# Mutating a nanobody against an ArnR1-like protein

The target is an ArnR1-like winged helix-turn-helix domain-containing protein.

Target sequence: MTRRDRLEIIYDILSIIRKHGNSILPTPLLRFSNLSTQNFNRYMDELVKKGLVREIQDESGRRYYSLTDKGFRFLEKYQKIREFIEEFGL

Starting nanobody, numbered sequentially along the chain: QVQLQESGGGLVQPGGSLRLSCAASGFSISDYEISWVRQAPGEGREWVSSISDRDGLTYYADSVKGRFTIARDNVKNTLYLLMDSLKSDDTAVYYCARIDESKGFLSWGQGTQVTVSS

Predicted starting complex, target first:
């Protein structure tokens, strides 16, 4: 099992949310995140509290995680940092 | 009563172009984040593009960057998706979606079919 640092885990979670319609149910998100339930809940609580992720509800009453504007901006900035690092073969 | 109605889908050859429209009623399109999301047969929903409610910044999925453009016309209260260089992988039902962040509520349109076929 490959260990990810904290920022990589956050990037992965936000990327999964965005990819899946910017509206993903908690159970599939947990599954895709490759995290334990305890760690997943800890990360999601922080991401919601910090305003990168929001909880939203559709007309049928299903509750989703979705990225805020701040979450979108984080992904774009993080991707640019990764591209910059890759230019130097790192 | 919030309503979103997509139109402009159709059958197009690879390399072709389409413009999708999302007519909004019951709210001002400039006050909300609006997104295009698509769903191909047998697949989950895939995010395509969003436009921010604050400063009009646009975001695109990697799969459509450089080919698709999201735009809004606040006078007509309509969101557009301008699709160029279409590929068979773009075949899907396209929906627009509104997020009301203050109420934590997601609203969908009925969708418009885009088929890219040679």
């Amino acid at each position: 099992m490959t260990r990810r640092d904290r920022l990589e885990i956050i990037y992965d979670i936000l990327s999964i949310i965005r990819k899946h319609g910017n509206s993903i149910l908690p159970t599939p998100l947990l599954r895709f995140s490759n995290l334990s339930t305890q760690n997943f809940n800890r990360y999601m609580d922080e991401l919601v509290k910090k305003g990168l992720v929001r909880e939203i509800q559709d007309e049928s009453g299903r509750r989703y995680y979705s990225l805020t504007d701040k979450g979108f901006r984080f992904l774009e900035k993080y991707q640019k940092i990764r591209e910059f690092i890759e230019e130097f073969g790192l | 009563q919030v309503q979103l109605q997509e139109s402009g889908g159709g059958l197009v050859q690879p390399g072709g172009s389409l413009r999708l429209s999302c007519a909004a009623s019951g709210f001002s399109i400039s006050d909300y984040e609006i997104s295009w999301v698509r769903q191909a047969p047998g697949e989950g929903r895939e995010w395509v593009s969003s436009i921010s409610d604050r400063d009009g910044l646009t975001y695109y999925a990697d799969s459509v960057k450089g080919r698709f453009t999201i735009a809004r016309d606040n006078v007509k209260n309509t969101l557009y998706l301008l699709m160029d260089s279409l590929k068979s992988d773009d075949t899907a039902v396209y929906y627009c979606a509104r997020i009301d962040e203050s109420k934590g509520f997601l609203s969908w349109g009925q969708g418009t079919q885009v088929t890219v076929s040679s």

All structures and binding outcomes here are computed predictions, and none has been measured.

## Step 1: G104A

The starting nanobody is our first template. Its G104, in CDR3, makes a backbone-to-backbone hydrogen bond with target Q57. Replacing it with alanine is expected to help, and the mutant becomes the template. The hydrogen bond stays and the new methyl group rests on target I56, although binder R45 loses a hydrogen bond to the backbone of target S23. The benefit may come from the added packing, or from alanine making the paired backbone less flexible.

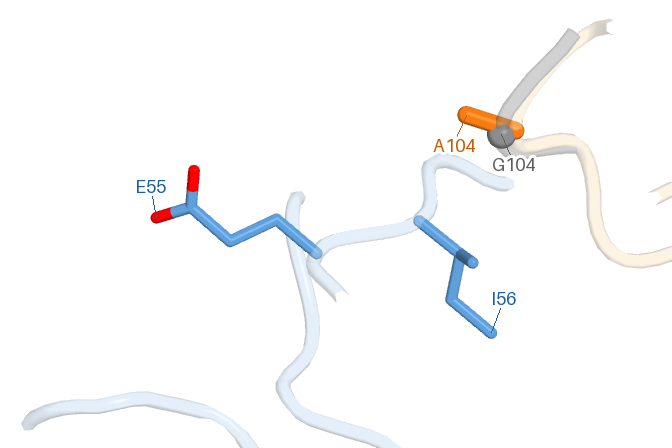
G104A beside target E55 and I56, with the old residue in gray, the new one in orange and the target's residues in blue. The close-ups each come from a single predicted structure, whose polar contacts are dashed; the description keeps to bonds found in a majority of the models.

## Step 2: S50M

S50 in CDR2, which only grazes target F72, becomes methionine. The result is a large predicted loss, so serine stays. Methionine does reach target D69 and F72, but the nanobody shifts. Framework V37 leaves target G21, and framework W47 loses both its packing against target R18 and its backbone bond with K19. New salt bridges from binder D55 and D62 to target R73 and R18 do not compensate. Probably the original pose has no room for so long a side chain here.

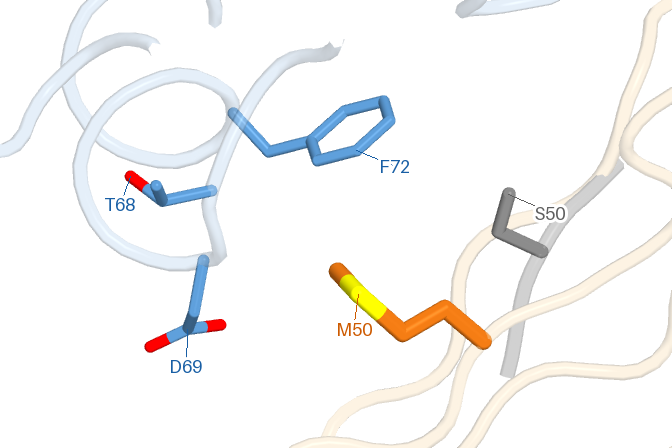
S50M with target T68, D69 and F72.

## Step 3: S52M

Methionine next replaces CDR2 residue S52, which in the template makes only glancing contact with target D69. The calculation favors this mutation, and it is carried forward. M52 lies against target D69 and F72, the same pair that M50 reached, but the framework contacts survive. From this position the side chain can apparently cover the aromatic ring without displacing the nanobody.

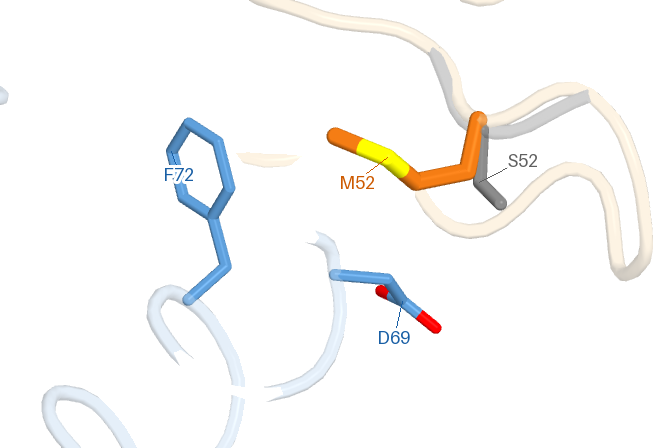
S52M next to target D69 and F72.

## Step 4: I99E

I99 in CDR3 sits against target R54 and I56, and this step makes it glutamate. The mutation is strongly disfavored by the calculation and is dropped. No reliable pose emerges, so there are no new contacts to interpret. An acid near an arginine can look attractive, but the isoleucine probably supplies nonpolar packing in a spot where a carboxylate would be costly to strip of water.

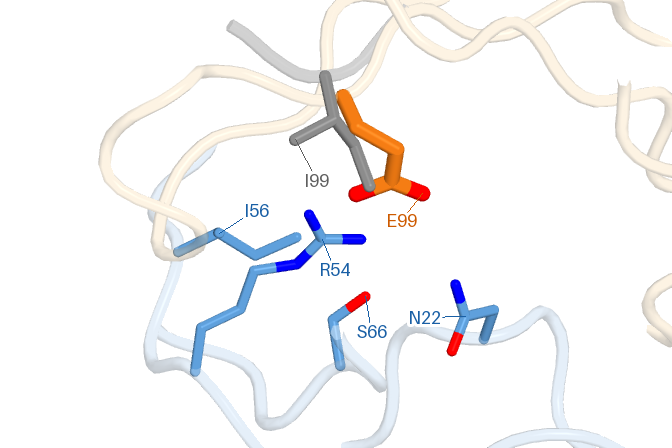
I99E laid onto the template's pose, with target N22, R54, I56 and S66.

## Step 5: M52S, A104G, F105Q and L106I

Two reversions come with two new CDR3 mutations. In the template, M52 touches target D69 and F72, A104 touches I56, F105 lies along Q57, D58 and E59, and L106 contacts I56 and Y64. Together the mutations are expected to hurt, and the template stands.

S52 hydrogen-bonds to target D69 but gives up F72, G104 loses I56, and Q105 hardly reaches the target. I106 contacts target I56 and D58 rather than I56 and Y64. Both backbone bonds to target Q57 remain. Undoing two earlier gains may be explanation enough, but the four effects cannot be separated.

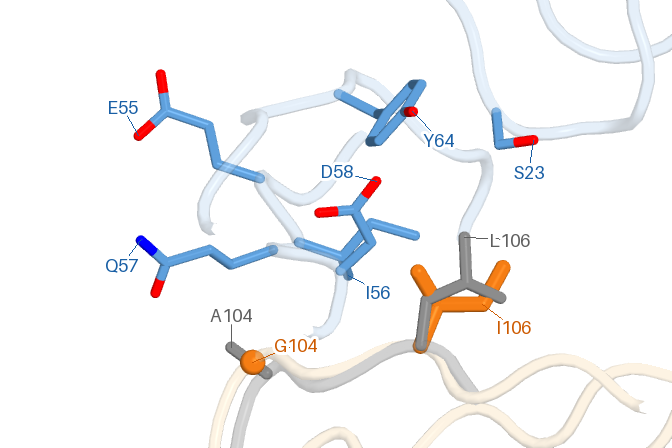
L106I and A104G with target S23, E55, I56, Q57, D58 and Y64.

## Step 6: F105R

Arginine replaces F105, the CDR3 ring lying along target Q57, D58 and E59. Predicted binding is about the same, and the template keeps phenylalanine. R105 hydrogen-bonds to the backbone of target D58, while binder A104 slips off target I56. Either the new bond offsets the lost packing, or that packing was worth little.

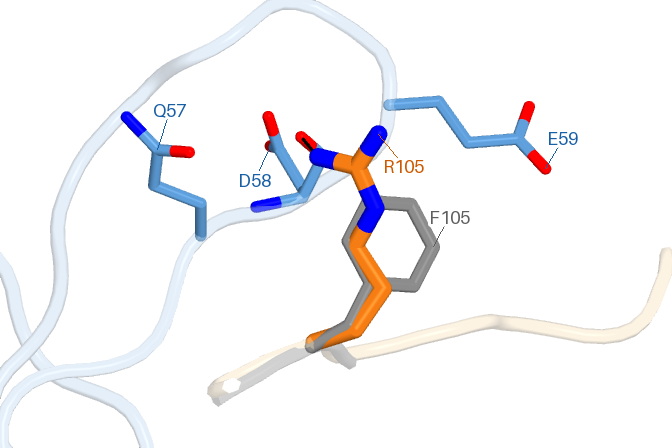
F105R alongside target Q57, D58 and E59.

## Step 7: A104K

A104, which touches target I56 and pairs with the backbone of Q57, becomes lysine. The calculation is essentially indifferent, so alanine is retained. Lysine makes the same contacts and finds no salt-bridge partner, which suggests that its extra length and charge go unused.

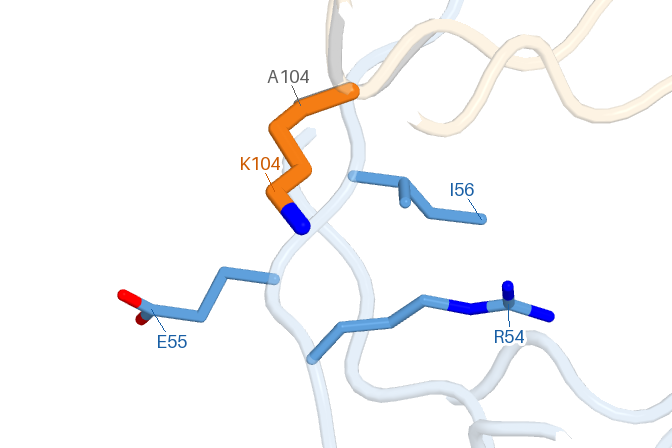
A104K near target R54, E55 and I56.

## Step 8: F105Q

F105Q now comes alone, removing the ring from target Q57, D58 and E59. There is no appreciable predicted change, and the template stays as it is. Q105 only brushes target I56 and Q57, and binder A104 again loses its contact with I56. The ring therefore seems dispensable, and the loss in step 5 more likely involves the other mutations.

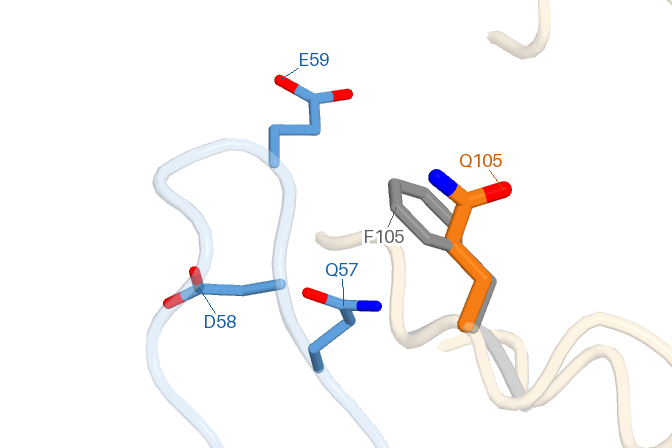
F105Q with target Q57, D58 and E59.

## Step 9: D53P, L57T, E101D and F105R

In CDR2, D53 and L57 have no persistent contact with the target. In CDR3, E101 makes only marginal contact with target R54, and F105 lies along target Q57 to E59. Mutating all four gives a predicted gain, and the whole set enters the template.

D101 forms a salt bridge with target R54, R105 just skims Q57, and A104 comes off I56. P53 and T57 still make no steady contact, but binder D55 no longer sits close to the like-charged target D69. The salt bridge, reduced repulsion and a proline-stiffened CDR2 are all plausible contributors, though this step isolates none of them.

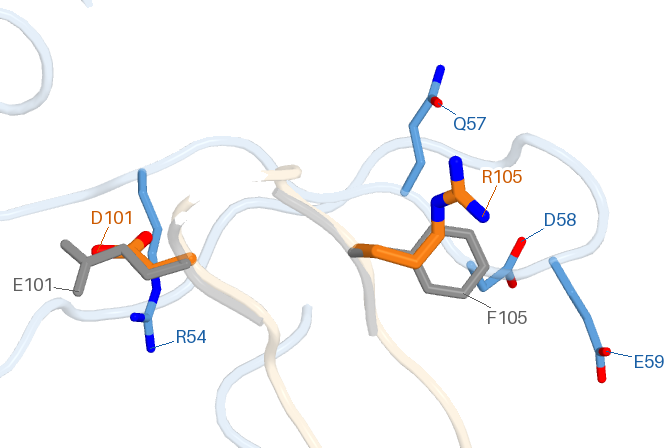
F105R and E101D with target R54, Q57, D58 and E59.

## Step 10: Y59Q

Y59 in CDR2 hydrogen-bonds to target D69 and rests against F72 and E76. Glutamine in its place is expected to hurt badly and is not kept. Q59 holds on to target F72 alone, and binder M52 also loses its contact with D69. Tyrosine seems to do several jobs, offering a broad ring for packing, placing a hydroxyl by the acid and perhaps supporting the methionine.

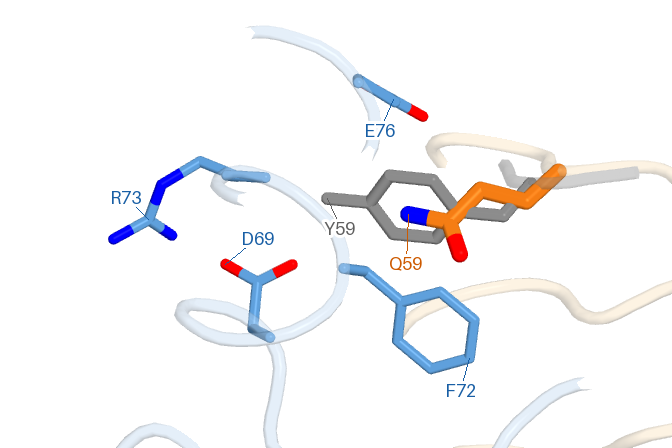
Y59Q among target D69, F72, R73 and E76.

## Step 11: D101N

D101, the CDR3 residue salt-bridged to target R54, becomes its neutral counterpart, asparagine. The prediction hardly moves, and aspartate stays. N101 hydrogen-bonds to the same arginine, so a short polar partner appears sufficient. This argues against crediting the gain in step 9 to the charge pairing alone.

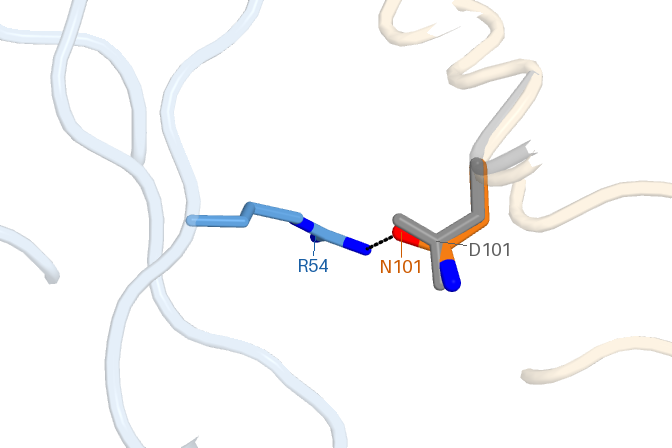
D101N beside target R54.

## Step 12: I99Q

Glutamine now replaces I99, the CDR3 side chain packed against target R54 and I56. A large predicted loss follows, and the template is unchanged. Q99 leaves target I56 and scarcely meets R54. The nanobody shifts and sheds the same V37 and W47 contacts as in step 2. In the new pose binder Y59 presses on target D69, and binder Y60 and D62 engage target R18, without making up the difference. Since a neutral amide also fares poorly, lost hydrophobic packing explains both mutations at this position better than charge does.

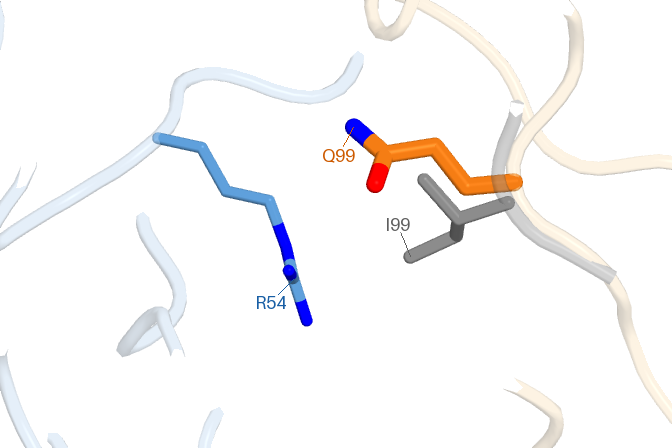
I99Q and target R54, with the old binder laid onto the new pose.

## Step 13: A104L

In the current template, A104 contributes only its backbone bond with target Q57. Leucine here comes out about even in the calculation and is not adopted. It keeps that bond and adds packing against target R54 and I56. Evidently, covering more surface at this spot need not improve predicted binding.

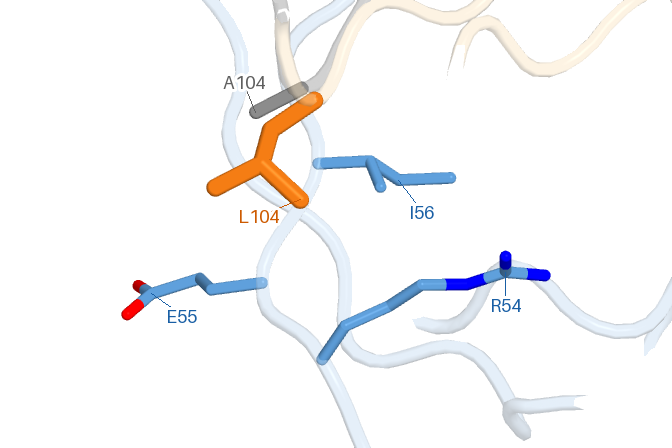
A104L with target R54, E55 and I56.

## Step 14: Y59K

Lysine takes the place of Y59, the CDR2 partner of target D69, F72 and E76. The calculation disfavors it, so tyrosine remains. K59 forms a salt bridge with target D69 and still touches F72, but the E76 contact goes, as does the contact between binder M52 and target D69. The salt bridge may be why the loss is smaller than with glutamine, yet it does not seem to replace the ring.

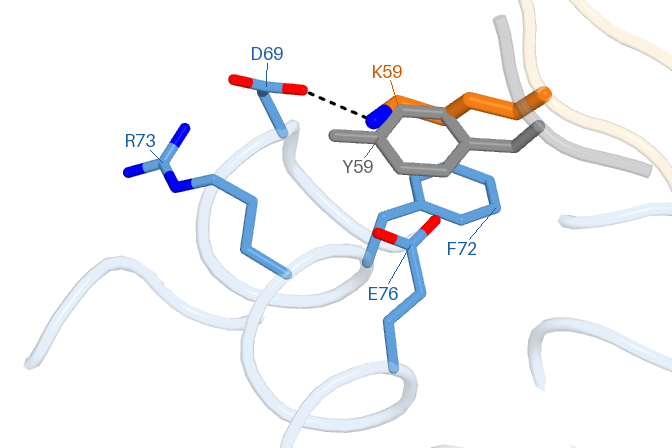
Y59K with target D69, F72, R73 and E76.

## Step 15: S50T, Y59N, A104P and R105K

This step changes both CDR2 and CDR3. Beforehand, S50 and R105 lightly touch target F72 and Q57 respectively, Y59 engages target D69, F72 and E76, and A104 pairs with the Q57 backbone. The combination is expected to hurt considerably and is discarded.

T50 remains at the fringe of target F72, K105 leans on E59, and N59 keeps only F72. P104 touches target I56 but loses the backbone bond, as one might expect of a residue with no amide hydrogen. Losing the tyrosine and that bond are the likeliest causes, although none of these mutations is tested alone.

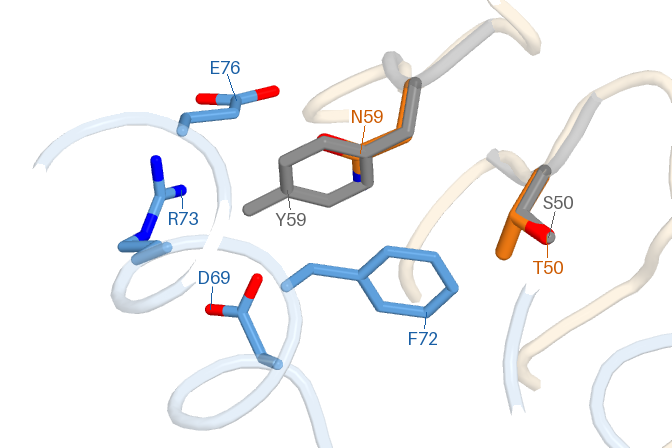
Y59N and S50T with target D69, F72, R73 and E76.

## Step 16: A104I

A104, backbone-bonded to target Q57, becomes isoleucine. This is a predicted loss, and alanine is kept. I104 preserves the bond and touches target I56, much as lysine and leucine did, so the contacts do not explain the difference. One possibility is that isoleucine's branch at the beta carbon crowds the paired backbones.

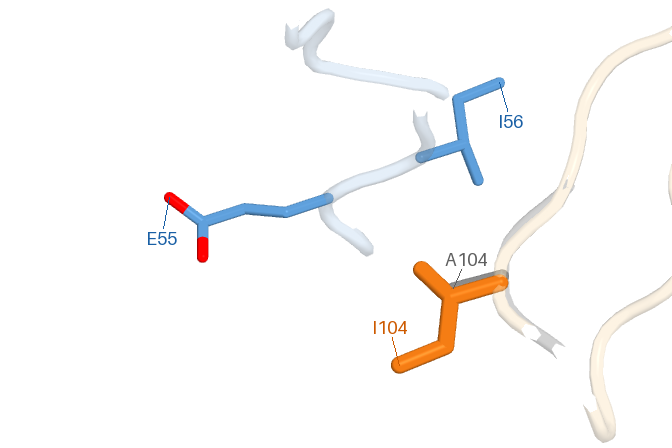
A104I beside target E55 and I56.

## The final design

The best design is the template from step 9, carrying S52M, D53P, L57T, E101D, G104A and F105R. It shows a large predicted gain over the start, and its interface is modelled with confidence.

Final sequence: QVQLQESGGGLVQPGGSLRLSCAASGFSISDYEISWVRQAPGEGREWVSSIMPRDGTTYYADSVKGRFTIARDNVKNTLYLLMDSLKSDDTAVYYCARIDDSKARLSWGQGTQVTVSS

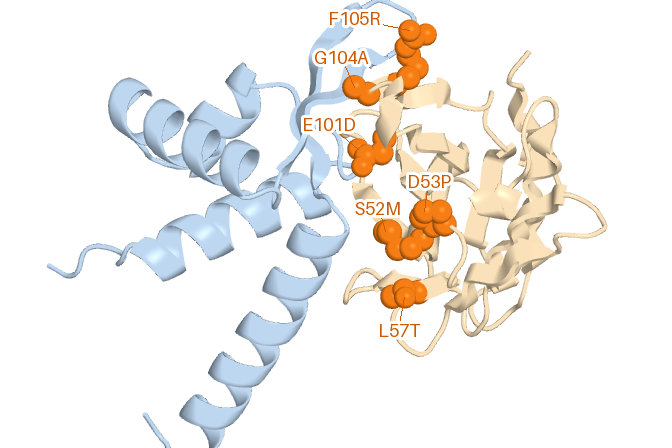
The final complex, with the target in pale blue, the binder in pale orange and the side chains that differ from the start as orange spheres.

## What this target wants from a binder

Against the target helix bearing D69, F72 and E76, the predictions favor tyrosine at binder position 59, combining ring packing with a hydrogen bond, and methionine over serine at 52. Position 50 is best left small, since methionine there displaces the nanobody.

Along the target strand from R54 to Q57, they favor a hydrophobic isoleucine at binder position 99 and backbone pairing from 104 and 106, with L106 covering target I56, D58 and Y64. Alanine is enough at 104, where lysine and leucine add no predicted benefit. Target R54 also pairs with binder E33 and a short polar residue at 101, either aspartate or asparagine. Position 105 accepts phenylalanine, arginine or glutamine.

Framework V37, R45 and W47 meet the target stretch from R18 to N22. They are never mutated here, but both shifted poses lose part of this patch and are strongly disfavored, so it appears worth preserving.

The predictions argue against bulk at binder position 50, polar or acidic residues at 99, giving up the ring at 59, and glycine, isoleucine or probably proline at 104. In these models, a new salt bridge does not repay the loss of central packing.